The target is the bacterial small ribosomal subunit protein bS20: MPNIKSAIKRVQITRKRTLRNASLKSMLRTSIKKFHVTLQSGNLEAAERQLREAIRRIDKSVTKGILHRNAAARKKSRLTRKFQAAVKEQQTQQTA

The starting binder was this nanobody, numbered sequentially rather than by an antibody scheme: EVQLVESGGGLVQAGGSLRLSCVASGITISDSTNAWYRQPPGNERDWVATILSGMAFYADSVKGRFTVSRDNAKNTLYLQMNSLEPEDTATYYCWDLRGRIWGQGTLVTVSS

The site lay on the target's helices. It offered nonpolar surface at Leu44, Leu51, Ile55, Phe83 and Val87, interspersed with acidic Glu45 and Glu48, basic Arg52, Lys76, Arg81 and Lys88, and polar Ser77, Thr80 and Gln84. The nanobody met it with its framework and all three CDR loops. All structures and effects on binding described here were computed, not measured.

Trial 1 made the change D31Y in CDR1, where Asp31 only grazed target Arg52. It was predicted to be neutral, and the starting sequence remained the working design. Tyrosine made equally little contact, so its ring probably found nothing to settle against. Binder Phe57 also lost contact with target Ser77.

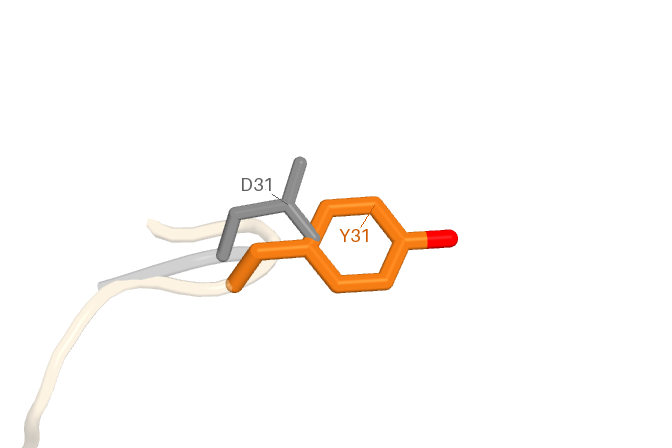
D31Y, with the old side chain gray and the new one orange; target residues, blue in close-ups, are too distant to appear. Throughout, dashed lines are the polar contacts of just the one model drawn; a bond that most other predictions lack is treated as absent in the text.

Trial 2 combined I29L+M55F+F57A+L97F. Binder Ile29 had no lasting target contact, Met55 lay against target Ile55, Phe57 covered target Lys76, Ser77 and Thr80, and Leu97 touched target Leu44, Glu48 and Phe83. The set was computed to be favorable and became the working design.

Leu29 remained uninvolved. In CDR2, Phe55 took over target Lys76 and Ser77, while Ala57 kept target Thr80. In CDR3, Phe97 retained leucine's partners and added target Glu45 and Val87. Elsewhere, the binder gained backbone hydrogen bonds to target Arg52 and Arg81 but lost links to target Lys88 and the Gln84 backbone. Broader aromatic packing may have helped, though this trial could not apportion credit.

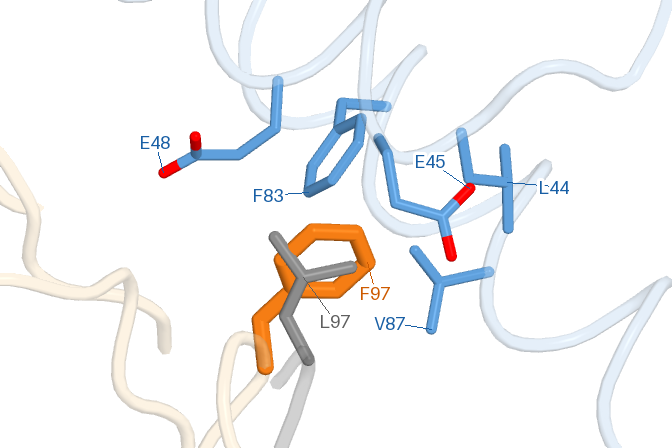
L97F beside target Leu44, Glu45, Glu48, Phe83 and Val87.

Trial 3 tried D31E, lengthening the aspartate at the fringe of target Arg52. The predicted effect was positive, and Glu31 was carried forward. It too scarcely reached the arginine. A longer acidic side chain might interact better with that positive charge, but the contacts did not explain the gain.

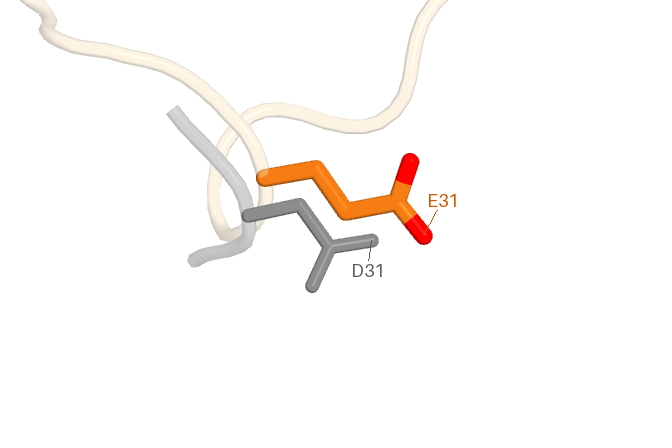
D31E, with no target residue near enough to be drawn.

Trial 4 introduced R100L in CDR3, where Arg100 formed a salt bridge with target Glu45 and a hydrogen bond to target Gln90. A large predicted loss followed, so arginine stayed. Leucine made no persistent contact, and binder Tyr37 lost its hydrogen bond to target Gln91. These polar partners probably called for arginine's reach, charge and hydrogen-bond donors.

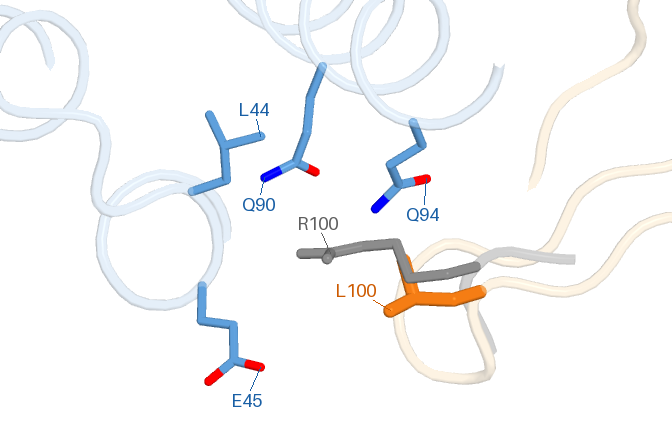
R100L with target Leu44, Glu45, Gln90 and Gln94.

In trial 5, T33N replaced a CDR1 threonine that hydrogen-bonded to target Glu48 and Arg52. The change was predicted to be strongly deleterious and was dropped. Asn33 merely rested against target Glu48 and bonded to target Gln84 instead, while binder Tyr37 again lost its bond to target Gln91. Although polar, the amide apparently could not reproduce the geometry of threonine's hydroxyl.

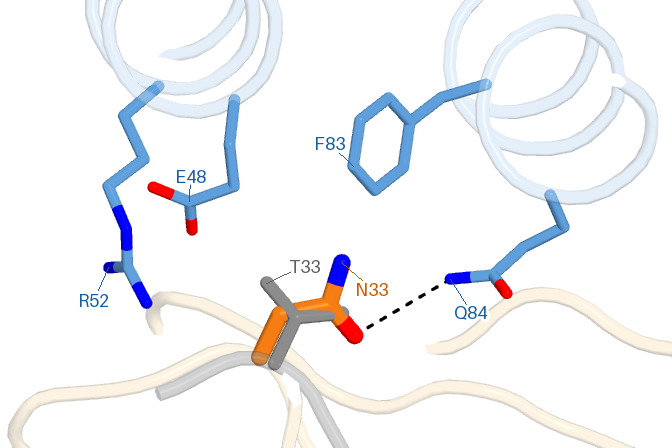
T33N among target Glu48, Arg52, Phe83 and Gln84.

Trial 6 applied S32H+W95Y+F97Y+R98H. The backbone of binder Ser32 bonded to target Arg52, Trp95 lay on target Val87 and Gln91, and Phe97 covered the patch around target Leu44 and Phe83. Binder Arg98 had no stable partner. The combination was computed to be highly unfavorable and was discarded. No reliable binding arrangement emerged, so there were no new contacts to interpret. Disturbing both CDR3 aromatics was one plausible cause.

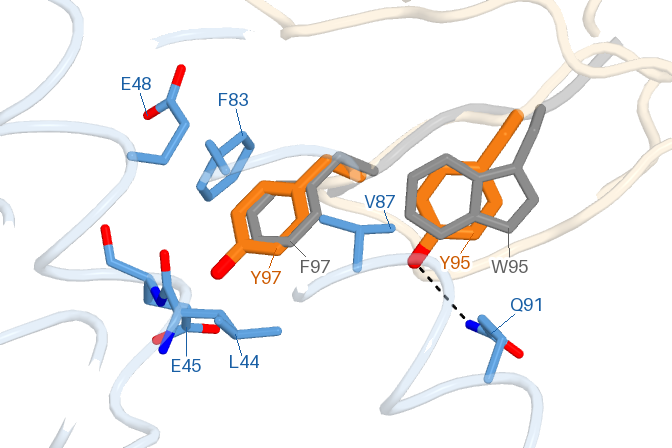
F97Y and W95Y with target Leu44, Glu45, Glu48, Phe83, Val87 and Gln91.

Trial 7 tested S32F at the serine whose backbone bonded to target Arg52. Its predicted effect was negative, and serine was retained. The backbone bond survived, but binder Tyr37 and Arg100 lost their hydrogen bonds to target Gln91 and Gln90, respectively. The bulky ring may have shifted the binder without adding packing of its own.

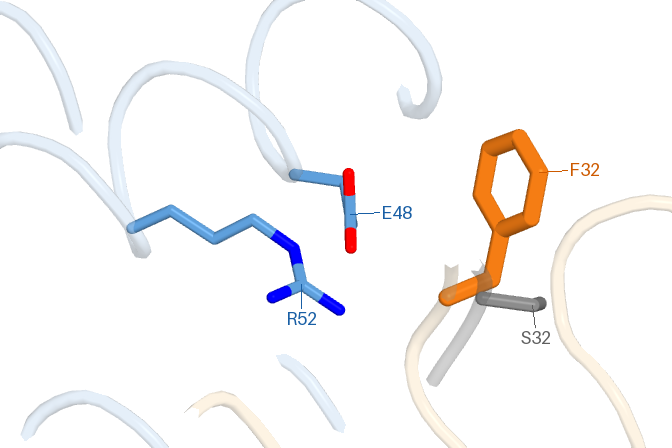
S32F near target Glu48 and Arg52.

Trial 8 brought together A35T+L52F+Y58P+R98N. Binder Ala35 brushed target Gln84, Leu52 sat against target Leu51, Arg52 and Ile55, and the Tyr58 backbone bonded to target Arg81. Binder Arg98 lacked a regular contact. The result was a large predicted loss, and none of the changes was kept. The binder could not be placed with confidence. Proline restricts the backbone and lacks an amide hydrogen, so it may have distorted CDR2, but its effect was not isolated.

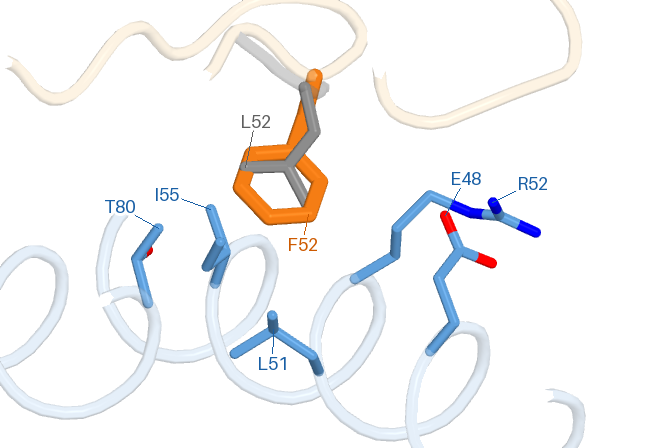
L52F, from the combined changes, with target Glu48, Leu51, Arg52, Ile55 and Thr80.

Trial 9 made T50D in CDR2, where Thr50 touched target Thr80 and hydrogen-bonded to target Gln84. This was predicted to be severely deleterious, leaving the working design unchanged. The modelled complex was too uncertain to assign contacts. A likely difficulty was the cost of stripping water from a carboxylate to set it against uncharged partners.

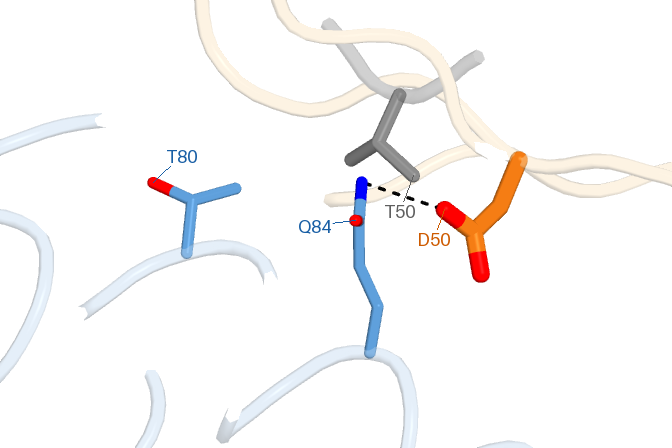
T50D beside target Thr80 and Gln84.

Trial 10, F55M, restored the original residue where Phe55 lay on target Lys76 and Ser77. The reversion was computed to be very unfavorable, so Phe55 stayed. Methionine touched target Ile55 and Lys76 but not Ser77, and binder Tyr37 lost its bond to target Gln91. This isolated a contribution from Phe55 in the working design, perhaps because a rigid ring covered the helix better than a flexible chain.

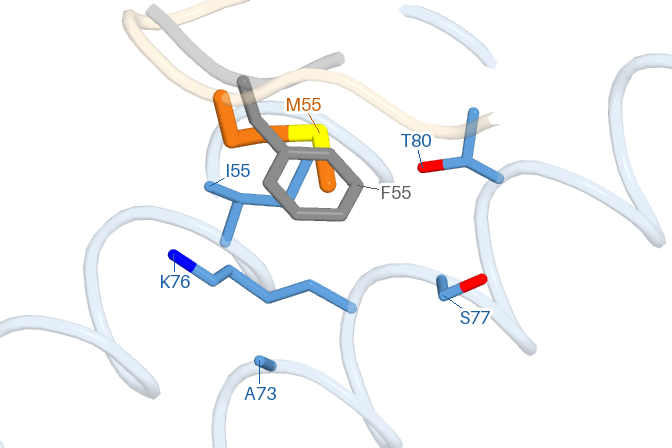
F55M with target Ile55, Ala73, Lys76, Ser77 and Thr80.

Trial 11 took L52F alone, replacing the CDR2 leucine that contacted target Leu51, Arg52 and Ile55. The predicted effect was strongly negative, and the change was set aside. Phe52 kept those partners and added target Thr80. Meanwhile, the framework regained links to target Lys88 and the Gln84 backbone but lost its bond to target Gln91. Despite the added contacts, the ring may have been too large to let the binder seat well.

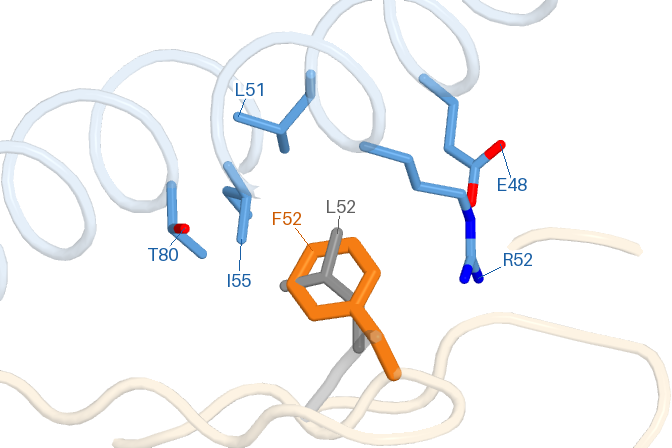
L52F alone, with target Glu48, Leu51, Arg52, Ile55 and Thr80.

Trial 12 tried L52I at the same leucine, which lay against target Leu51, Arg52 and Ile55. It was predicted to be beneficial and entered the working design. Ile52 held those contacts and added target Glu48, while binder Ser53 came to rest on target Ile55. Leucine and isoleucine are the same size, so branching nearer the backbone probably gave a closer fit.

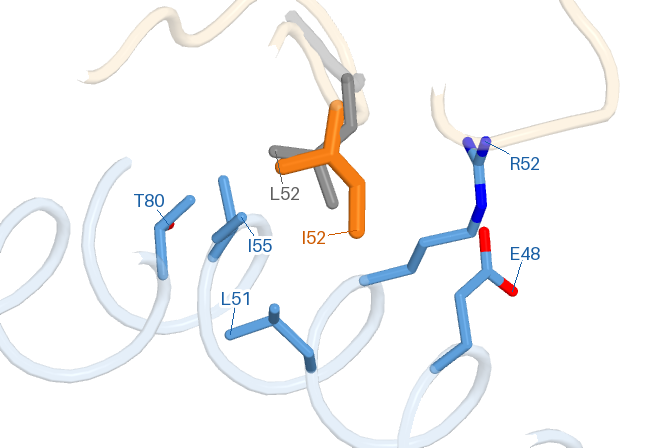
L52I among target Glu48, Leu51, Arg52, Ile55 and Thr80.

Trial 13 introduced T33E, with Thr33 now hydrogen-bonded only to target Glu48. The change was computed to be unfavorable and was not adopted. Glu33 bonded to that glutamate through its own backbone and touched target Phe83, while the backbone of binder Ser30 gained a bond to target Arg52. Losing the hydroxyl, and bringing like charges together, probably outweighed these additions.

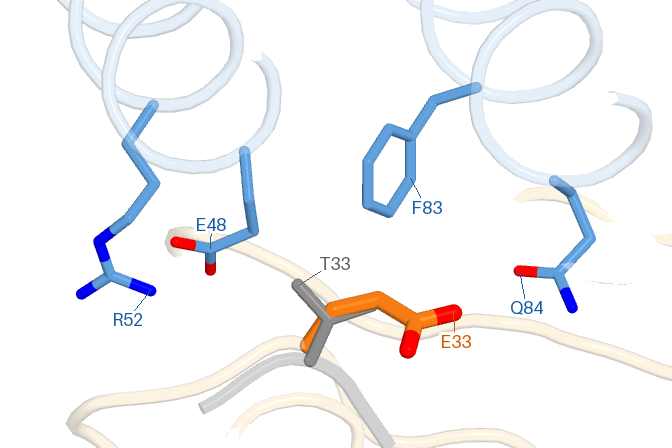
T33E with target Glu48, Arg52, Phe83 and Gln84.

In trial 14, F97Y added a hydroxyl to the ring that covered target Leu44, Glu45, Glu48, Phe83 and Val87. It produced a large predicted loss, and Phe97 remained. Tyrosine kept most of the packing, except on target Glu45, and hydrogen-bonded to the target backbone at Leu44 and Glu45. Those bonds may not have repaid the cost of burying a polar group in a snug, largely nonpolar patch.

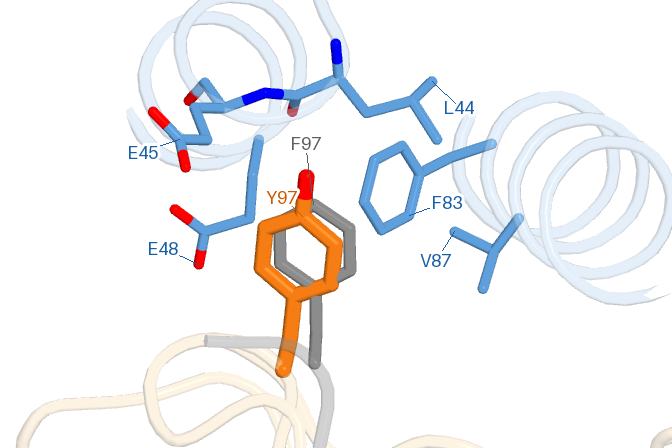
F97Y against target Leu44, Glu45, Glu48, Phe83 and Val87.

Trial 15 made T33I, exchanging the threonine bonded to target Glu48 for a similarly branched, nonpolar residue. This was predicted to be deleterious, so threonine was kept. Ile33 touched target Glu48 and Phe83 without the hydrogen bond. Binder Ile52 lost target Glu48, and binder Ser53 traded contact with target Ile55 for a bond to target Arg52. As with asparagine and glutamate, extra packing seemed unable to replace the hydroxyl.

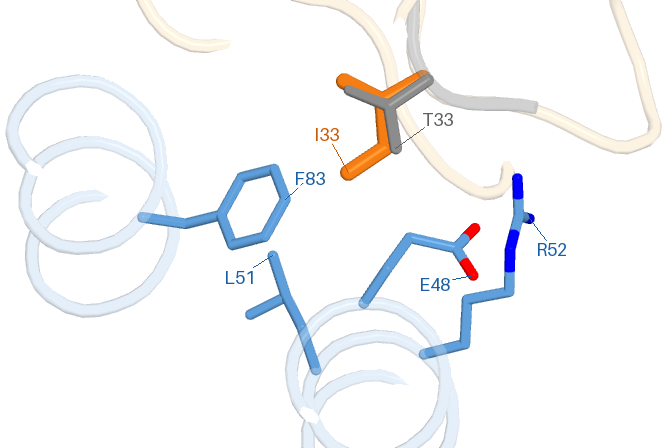
T33I near target Glu48, Leu51, Arg52 and Phe83.

Trial 16 combined T28I+G54S+A57D+F97L. Binder Thr28 and Gly54 had no consistent contacts, Ala57 touched target Thr80, and Phe97 occupied the patch around target Phe83. The set was computed to be highly unfavorable and was rejected. Ile28 stayed unengaged, Ser54 skimmed target Ile55 and Asp59, and Asp57 gained a hydrogen bond to target Ser77 and a salt bridge with target Arg81. Leu97 kept only target Glu48 and Phe83. That reduced coverage was a plausible cause, though it could not be separated from the other changes.

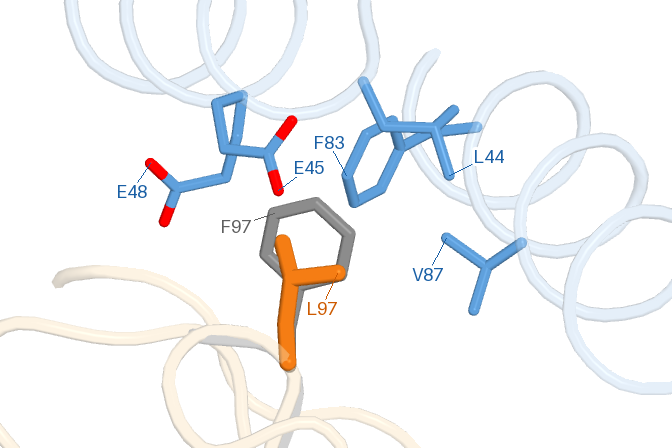
F97L with target Leu44, Glu45, Glu48, Phe83 and Val87.

The best design overall carried I29L+D31E+L52I+M55F+F57A+L97F, with a confidently modelled interface and a large predicted gain over the start: EVQLVESGGGLVQAGGSLRLSCVASGITLSESTNAWYRQPPGNERDWVATIISGFAAYADSVKGRFTVSRDNAKNTLYLQMNSLEPEDTATYYCWDFRGRIWGQGTLVTVSS

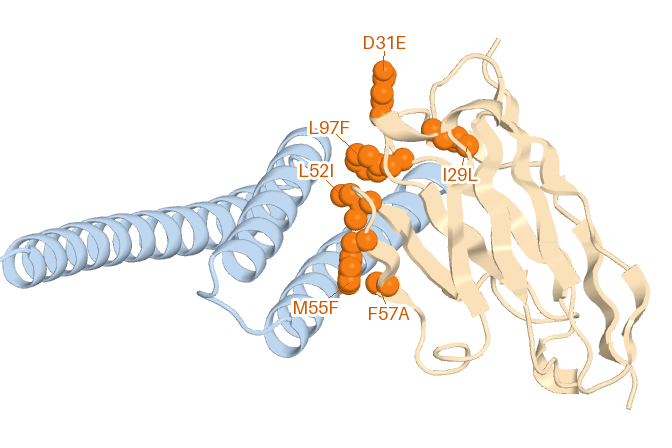
The final complex, with the target pale blue, the binder pale orange and side chains that differ from the start as orange spheres.

Against this target, the predictions favor closely fitted nonpolar side chains supported by well-placed polar ones. They prefer phenylalanine at binder position 97, against target Leu44, Phe83 and Val87, and isoleucine at 52, against target Leu51 and Ile55. Phenylalanine is also preferred at 55, over target Lys76 and Ser77, at least with alanine at 57. Among polar residues, they favor threonines at binder positions 33 and 50 for hydrogen bonds to target Glu48 and Gln84, and arginine at 100 for target Glu45 and Gln90. Glutamate at binder position 31 is favored for reasons the contacts leave open.

The predictions argue against phenylalanine's bulk at binder positions 32 and 52, an acid at 50, a hydroxyl on the ring at 97, and giving up Thr33 or Arg100. Several changes added contacts yet were computed to be unfavorable, which suggests that a side chain's shape and polarity matter more here than how much of the target it touches.